A tyrosine on a strand of the target, a DUF503 domain-containing protein from a Clostridiaceae bacterium, sits cupped by side chains from helix 3 of a 94-residue minibinder. Next to it, the binder's helix 4 lies against the same strand and reaches over to an acidic patch on a target helix.

Target sequence: MKHRVLIAEVDIKLYESHSLKDKRKLRRKITDKMKASNNISLAETNQQELWDLIGLTIAYVAIDQSRAEKKAEKLENDICKILEQDGSGELIRYYTEII

Starting binder: GVDESVELARRVAEENPAFQPLYEGAVALREAMRVLEAKGKLGERFADEAVFLAQLVRQAQREGRSATEFDLRHQRLNSRYIRDTSEELIREAR

Folding the sequences together gives this model.
């Protein structure tokens, strides 16, 4: 059985952000909620200078390809649910690789 | 390059029309390339998006007629990202 690593690249755009404070608030909400419900490594990557764009990278070690694929779907759904409930941003890019 | 990605995306969209947005995104990035080349402004941001487009095309080729609704949702989202980014690149070059 071969282990797999899921890497997910996530870009989120805030609809009407005018400050880094708005960005940090949404980023914190996403990162806190994602970590609370998922056993993942997550960090902000890229876009730190732009107050209307959040870039995140997520890593997850899966026991096989099927588990990695299912996790990729769950992570996207969880992010979208958080964004729908928050209302201030939208997912604009979601790219995965399974290594 | 981008020209190859456009041709491959065209073939994938012929096989499965649900990938038409991928082809349209590829065409948009090719147009951005032509504008940027004419102005001498090709740079790292364009190169990064060209690599990403190639990755999307490779995924679409693997998915083909067997693409699931989950696959197609991702492809539509990411294809729109390419199209929107291409428009931004053109706008910034003006």
């Amino acid at each position: 059985m071969k282990h797999r690593v899921l890497i997910a690249e996530v870009d989120i755009k805030l609809y009407e952000s005018h400050s880094l404070k708005d960005k940090r608030k949404l980023r914190r909400k996403i990162t806190d909620k994602m970590k609370a419900s998922n056993n993942i490594s997550l960090a902000e990557t890229n876009q730190q200078e732009l107050w209307d764009l959040i870039g995140l990278t997520i890593a997850y070690v899966a026991i096989d390809q099927s588990r990695a694929e299912k996790k990729a779907e769950k992570l996207e759904n969880d992010i979208c649910k958080i964004l729908e409930q928050d209302g201030s941003g939208e997912l604009i890019r979601y790219y995965t690789e399974i290594i | 390059g981008v020209d190859e990605s456009v041709e491959l995306a065209r073939r994938v969209a012929e096989e499965n029309p649900a990938f038409q947005p991928l082809y349209e995104g590829a065409v948009a990035l090719r147009e951005a390339m032509r504008v940027l080349e004419a102005k001498g402004k090709l740079g790292e941001r364009f190169a990064d998006e060209a690599v990403f487009l190639a990755q999307l095309v490779r995924q679409a080729q693997r998915e083909g007629r067997s693409a699931t609704e989950f696959d197609l949702r991702h492809q539509r989202l990411n294809s729109r990202y390419i199209r929107d980014t291409s428009e931004e690149l053109i706008r910034e070059a003006r």

All structures and binding changes here come from computation, not measurement. Substitutions are always in the binder, and each variant is built on and compared with the template, the best design so far.

## Variant 1: Gln55→Phe

Gln55, on helix 3, rests against that tyrosine, target Tyr95. Which should bind more tightly, the Gln55→Phe variant or the template?

Prediction: The template, by far. The variant finds no reliable pose, perhaps because a rigid ring is too bulky here.

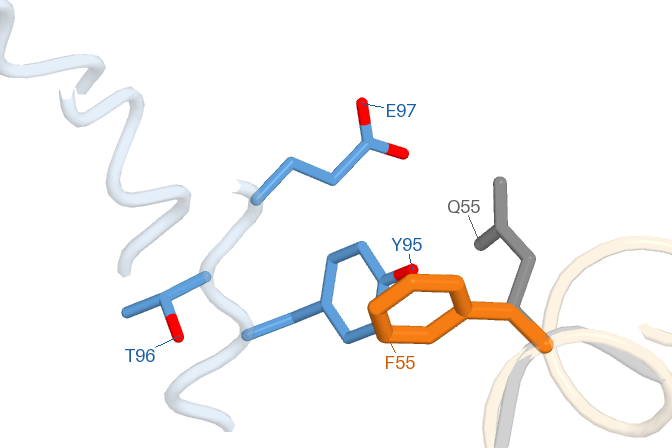
Gln55→Phe overlaid on the template's pose near target Tyr95, Thr96 and Glu97, with the old side chain gray, the new one orange and target residues blue. Here and below, any dashes link polar atoms that lie close in one sampled model; the description keeps to bonds found in a majority of the models.

## Variant 2: His74→Arg

His74, on helix 4, hydrogen-bonds to target Glu76 and leans on target Tyr94. Would His74→Arg be a gain or a loss for binding?

Prediction: A large gain, and this becomes the template. Arg74 keeps the Tyr94 contact but loses the hydrogen bond, so contacts alone don't explain it. Its positive charge may suit the acidic patch.

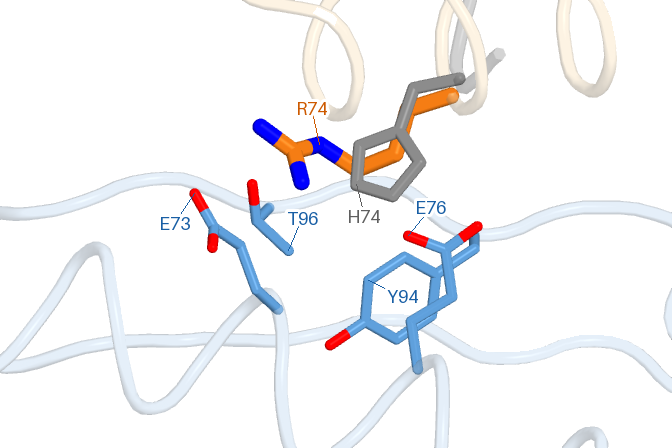
His74→Arg with target Glu73, Glu76, Tyr94 and Thr96.

## Variant 3: Arg58→Tyr/Arg74→Tyr/Tyr81→Glu

Arg58, on helix 3, grazes target Glu97. On helix 4, Arg74 meets target Tyr94, and Tyr81 covers target Ile92 and Arg93. Are these substitutions tolerated without loss of affinity?

Prediction: No, much affinity is lost, and no dependable pose emerges. The more negative binder may be repelled by the target's acidic residues, though no substitution can be singled out.

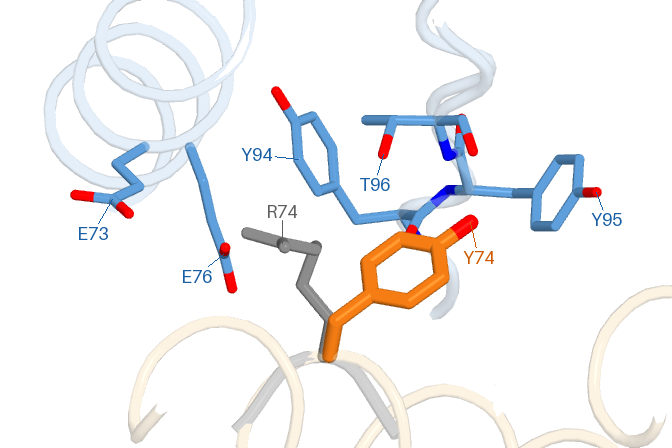
Arg74→Tyr overlaid on the template's pose near target Glu73, Glu76 and Tyr94.

## Variant 4: Gln59→Phe/Arg73→Glu/Leu77→Tyr

Gln59, on helix 3, touches target Tyr95 and hydrogen-bonds to the target's Thr96 backbone. On helix 4, Arg73 pairs with target Glu76 and hydrogen-bonds to target Asn77, while Leu77 nestles against target Leu91 through Tyr94. Do these substitutions tighten or loosen the modelled complex?

Prediction: They loosen it greatly, leaving the pose uncertain. A lost backbone bond, charge repulsion and crowding could each contribute.

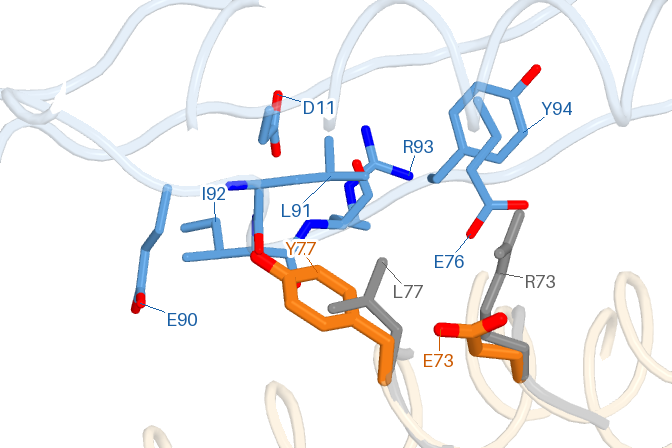
Arg73→Glu/Leu77→Tyr overlaid on the template's pose near target Glu76 and Leu91 through Tyr94.

## Variant 5: Phe52→Ile/Phe70→His/Arg74→Ser

Phe52, on helix 3, lies against target Arg93 and Tyr95. On helix 4, Phe70 touches target Glu73, and Arg74 target Tyr94. Does this variant retain less affinity than the template?

Prediction: Yes, far less, with no trustworthy pose. Losing the Phe52 ring or the Arg74 charge could matter, but the effects can't be separated.

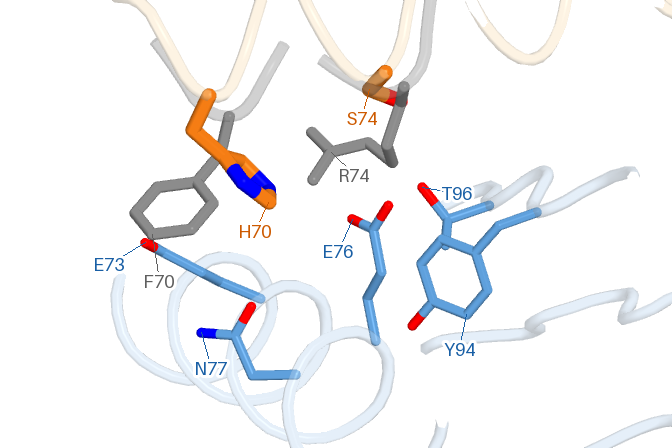
Phe70→His/Arg74→Ser with target Glu73, Glu76, Asn77 and Tyr94.

## Variant 6: Phe70→Arg

Phe70 sets an uncharged ring against target Glu73. Which should bind more tightly, the Phe70→Arg variant or the template?

Prediction: Neither; they look equivalent, so the template stays. Arg70 forms salt bridges with target Glu73 and Glu76, and Tyr81 gains a hydrogen bond to target Asp11, while Arg73 loses its bond to target Asn77. The cost of pulling charges away from water may offset the new pairings.

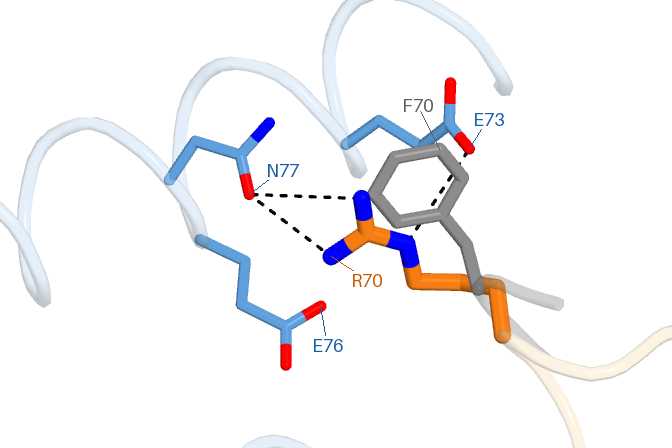
Phe70→Arg with target Glu73, Glu76 and Asn77.

## Variant 7: Phe52→Trp/Arg74→Leu

Phe52 contacts target Arg93 and Tyr95, and Arg74 contacts target Tyr94. Would Phe52→Trp/Arg74→Leu be a gain or a loss for binding?

Prediction: A large loss, and the binder can't be placed reliably. Tryptophan may be oversized, leucine lacks arginine's charge, and either or both could be responsible.

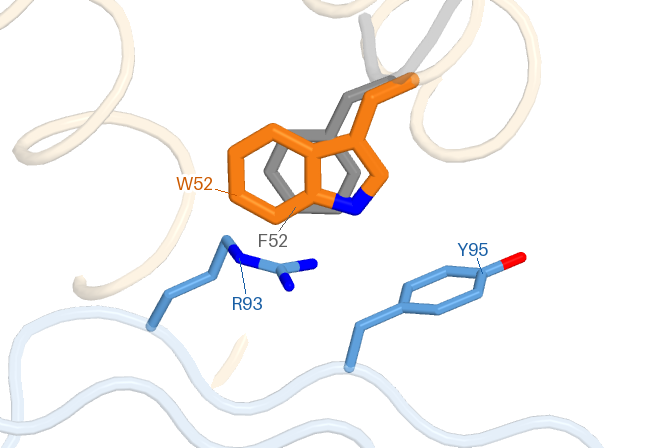
Phe52→Trp overlaid on the template's pose near target Arg93 and Tyr95.

## Variant 8: Phe52→Gln/Phe70→Tyr/Asn78→Tyr

Asn78, on helix 4, hydrogen-bonds to the backbone of target Tyr94. Phe52 meets target Arg93 and Tyr95, and Phe70 target Glu73. Can all three be replaced without losing affinity?

Prediction: No, affinity falls sharply, and no clear pose remains. Plausibly, glutamine packs less well than a ring, and tyrosine is too long to make asparagine's bond.

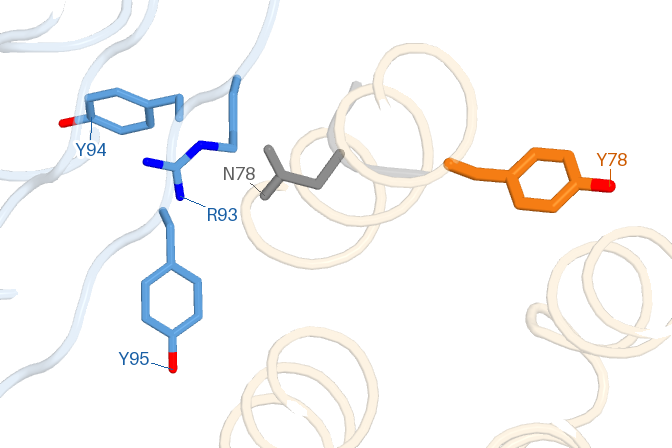
Asn78→Tyr overlaid on the template's pose near target Arg93, Tyr94 and Tyr95.

## Variant 9: Phe52→Asp/Asn78→Val

Phe52 presses on target Arg93 and Tyr95, while Asn78 holds the backbone between them. Does Phe52→Asp/Asn78→Val tighten or loosen the modelled complex?

Prediction: It loosens it severely, with no convincing pose. Both substitutions may hurt, since aspartate offers little packing surface and valine's side chain cannot hydrogen-bond.

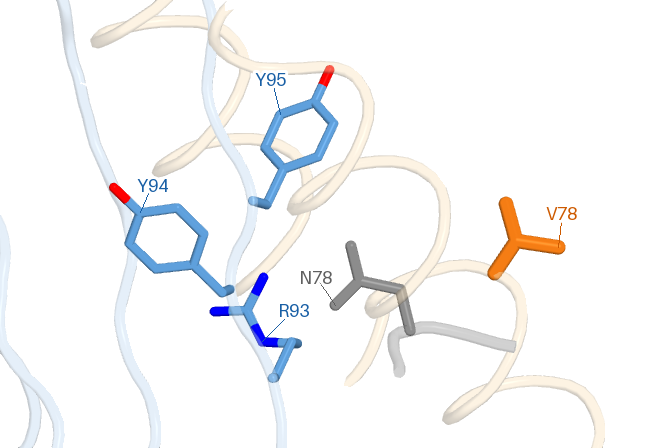
Asn78→Val overlaid on the template's pose near target Arg93, Tyr94 and Tyr95.

## Variant 10: Tyr81→Phe

Tyr81 lies over target Ile92 and Arg93, and phenylalanine removes only its hydroxyl. Does this variant retain less affinity than the template?

Prediction: Yes, it retains less. Phe81 keeps the same neighbors, so the contacts give no direct explanation. The hydroxyl may help through target Asp11, which it reaches in variant 6.

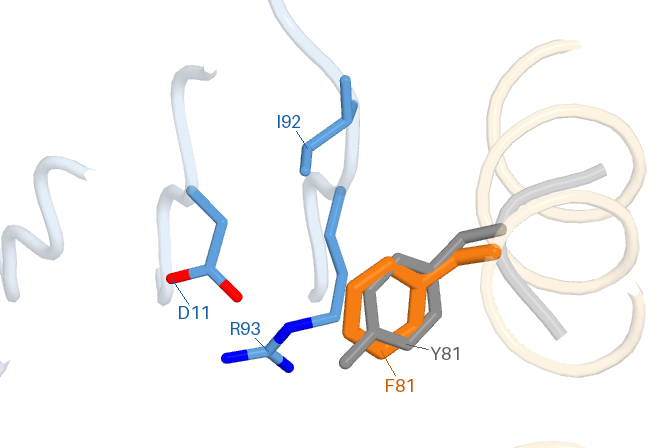
Tyr81→Phe with target Asp11, Ile92 and Arg93.

## Variant 11: Gln55→Lys/Arg94→Gln

Gln55 touches target Tyr95, while Arg94, the binder's last residue, has no lasting target contact. Which should bind more tightly, this variant or the template?

Prediction: The variant, which becomes the template. Lys55 still lies against Tyr95, and Gln94 remains unengaged. Lysine may be attracted to nearby target Glu9 and Glu97, but neither substitution is tested alone.

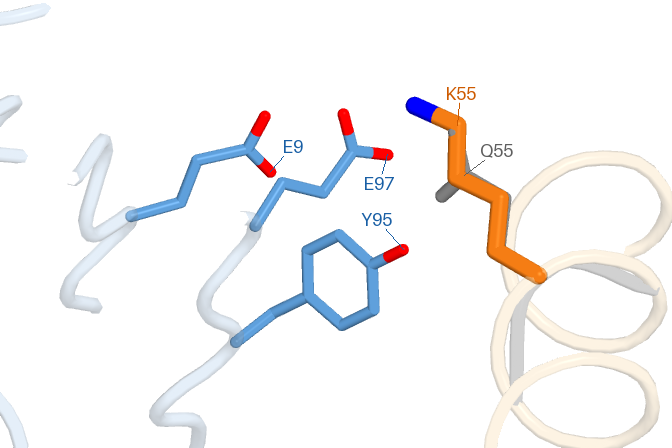
Gln55→Lys with target Glu9, Tyr95 and Glu97.

## Variant 12: Phe52→Leu

The Phe52 ring spans target Arg93 and Tyr95. Would Phe52→Leu be a gain or a loss for binding?

Prediction: A loss. Leu52 reaches Tyr95 but no longer Arg93. Being hydrophobic seems insufficient here, and it probably takes a broad, flat side chain to cover both.

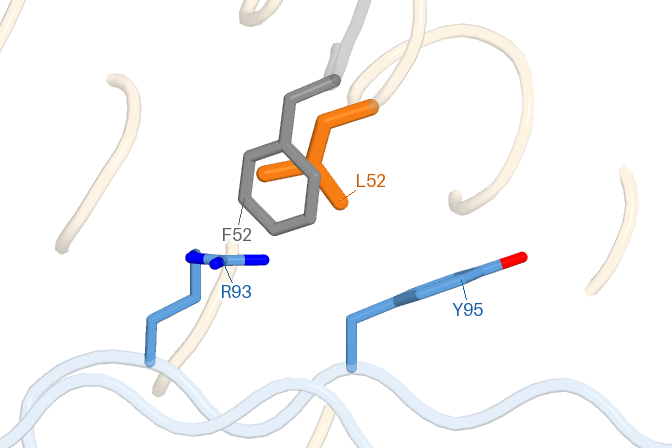
Phe52→Leu with target Arg93 and Tyr95.

## Variant 13: Glu49→Val

Glu49, on helix 3, makes no consistent contact with the target. Is Glu49→Val tolerated without loss of affinity?

Prediction: Yes, with affinity about unchanged, and the template stays. Val49 also has no regular partner, which fits a position outside the interface.

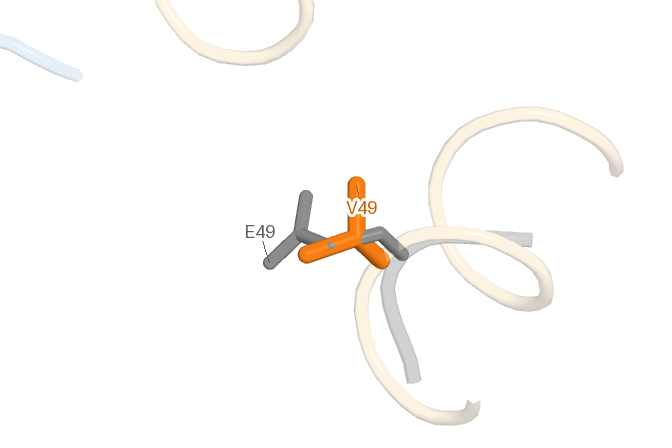
Glu49→Val, with no target residue close enough to draw.

## Variant 14: Lys55→Ile

Lys55 runs alongside target Tyr95. Does Lys55→Ile tighten or loosen the modelled complex?

Prediction: It loosens it greatly. Ile55 still touches Tyr95, but the binder's neighboring Leu56 no longer does. Together with variant 1, this suggests the position needs a flexible chain with a polar tip instead of stiff hydrophobic bulk.

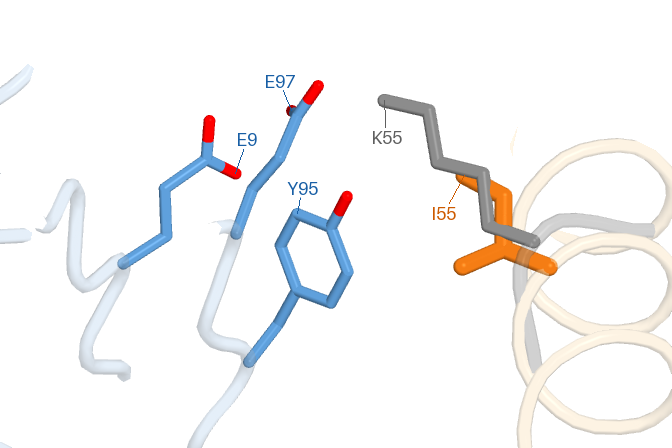
Lys55→Ile with target Glu9, Tyr95 and Glu97.

## Variant 15: Tyr81→Lys

Tyr81 rests its ring on target Ile92 and Arg93. Does the Tyr81→Lys variant retain less affinity than the template?

Prediction: Yes, it retains less. Lys81 keeps both contacts and Arg73 adds packing against target Glu76, so contacts don't account for the drop. Since phenylalanine also falls short, ring and hydroxyl may both matter.

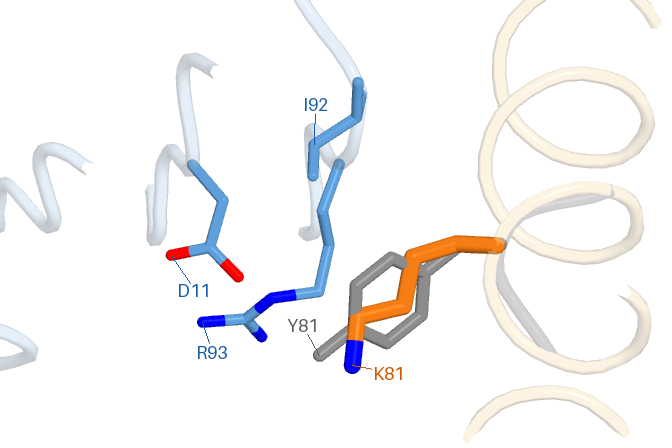
Tyr81→Lys with target Asp11, Ile92 and Arg93.

## Variant 16: Lys55→Gln/Leu77→Ile

Lys55 meets target Tyr95, and Leu77 fits against target Leu91 through Tyr94. Which should bind more tightly, this variant or the template?

Prediction: The template, by a wide margin. Gln55 keeps its contact, but Ile77 loses Leu91 and Tyr94. Branching nearer the backbone may spoil the fit, though giving up lysine's charge could also contribute.

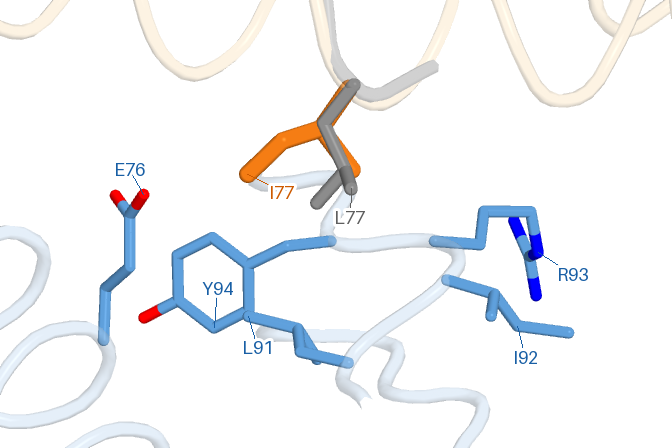
Leu77→Ile with target Glu76 and Leu91 through Tyr94.

## Variant 17: Asn78→Ile

Asn78 hydrogen-bonds to the target's Tyr94 backbone. Would Asn78→Ile be a gain or a loss for binding?

Prediction: A large loss, with no settled pose. Variants 8 and 9 change this position alongside others, but here one substitution suffices. Isoleucine probably leaves a polar backbone group covered and without a partner.

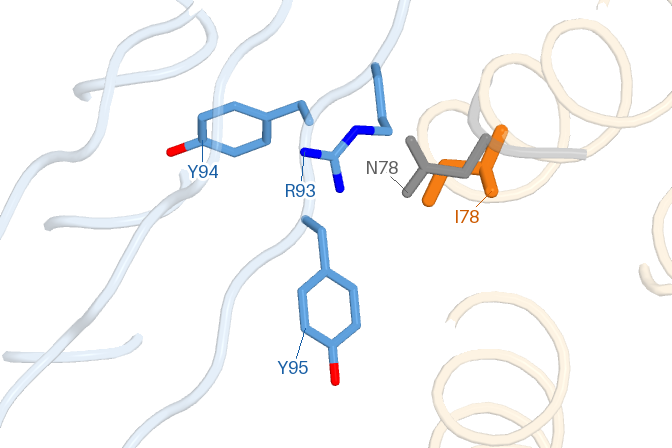
Asn78→Ile overlaid on the template's pose near target Arg93, Tyr94 and Tyr95.

## Variant 18: Glu69→Ala

Glu69, on helix 4, has no stable partner on the target. Is Glu69→Ala tolerated without loss of affinity?

Prediction: Yes, affinity is about the same, and the template is kept. Ala69 doesn't engage the target either, so this charge appears dispensable.

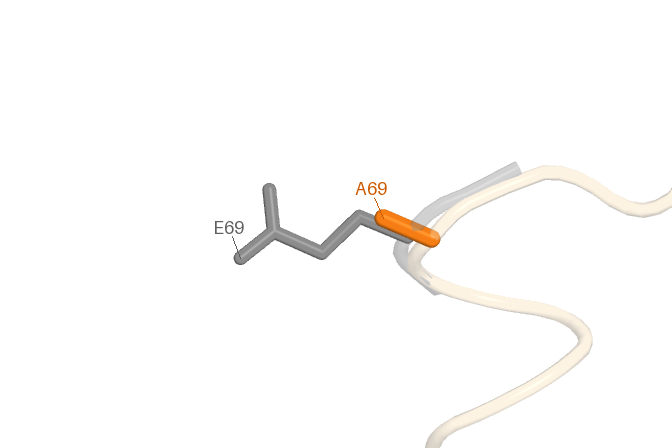
Glu69→Ala, with no target residue near enough to show.

## Variant 19: Glu49→Val/Phe70→Thr/Glu92→Ala

Phe70 leans on target Glu73, while neither Glu49 nor Glu92, late in helix 4, holds a target contact. Does this variant retain less affinity than the template?

Prediction: No, it holds more, and all three substitutions are kept. Thr70 only brushes Glu73, Val49 and Ala92 remain unengaged, and Lys55 gains a salt bridge to target Glu9. Glu49→Val alone makes little difference, which points to the other two or to the combination. Shedding negative charge may help against this acidic surface.

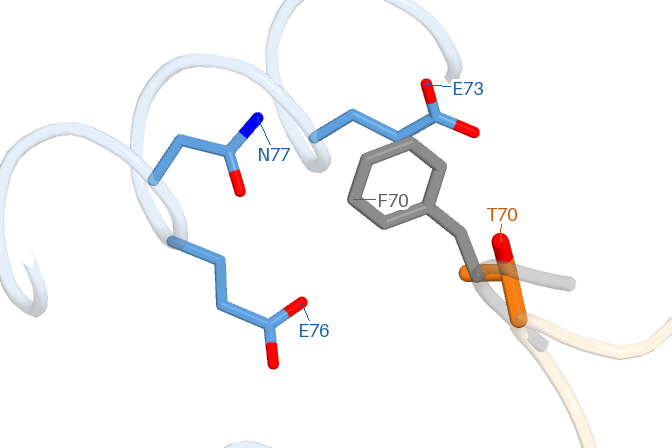
Phe70→Thr with target Glu73, Glu76 and Asn77.

## What the target wants

Variant 19 is the best design overall, with a confidently modelled interface and far better predicted binding than the start. It carries Glu49→Val/Gln55→Lys/Phe70→Thr/His74→Arg/Glu92→Ala/Arg94→Gln.

Final binder: GVDESVELARRVAEENPAFQPLYEGAVALREAMRVLEAKGKLGERFADVAVFLAKLVRQAQREGRSATETDLRRQRLNSRYIRDTSEELIRAAQ

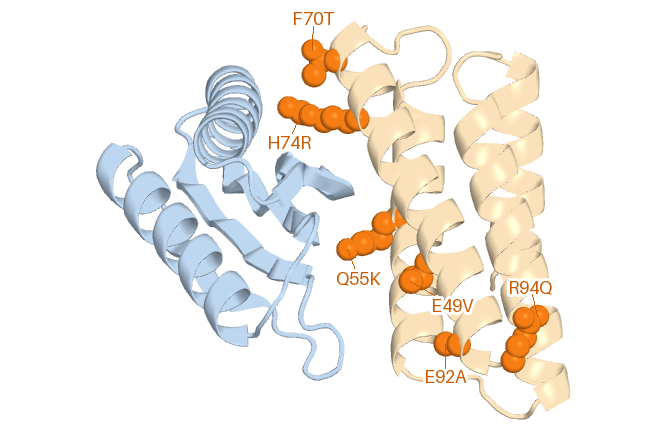
The final complex, with the target pale blue, the binder pale orange and side chains that differ from the start as orange spheres.

The predictions favor a close fit along the target strand from Leu91 to Thr96. On binder helix 3, Phe52 spans target Arg93 and Tyr95, with Leu56 and a flexible Lys55 also against that tyrosine. On helix 4, Leu77 supplies hydrophobic packing, and Tyr81 offers both a ring and a hydrogen bond to target Asp11. The amides of Asn78 and Gln59 bond to the strand's backbone, with the stronger evidence for Asn78.

Around this core, the predictions favor complementary charge, most clearly arginine at binder position 74. In the final model, Arg73 and Arg74 pair with target Glu76, Lys55 with target Glu9, and Glu88 with target Lys13. Binder positions 49, 69 and 70 allow some freedom, although extra salt bridges from position 70 bring no computed gain.

The predicted liabilities to avoid are a bulky hydrophobic residue at binder position 55, a smaller side chain in place of Phe52, the loss of Tyr81's ring or hydroxyl, and any replacement for Asn78 that gives up its backbone hydrogen bond.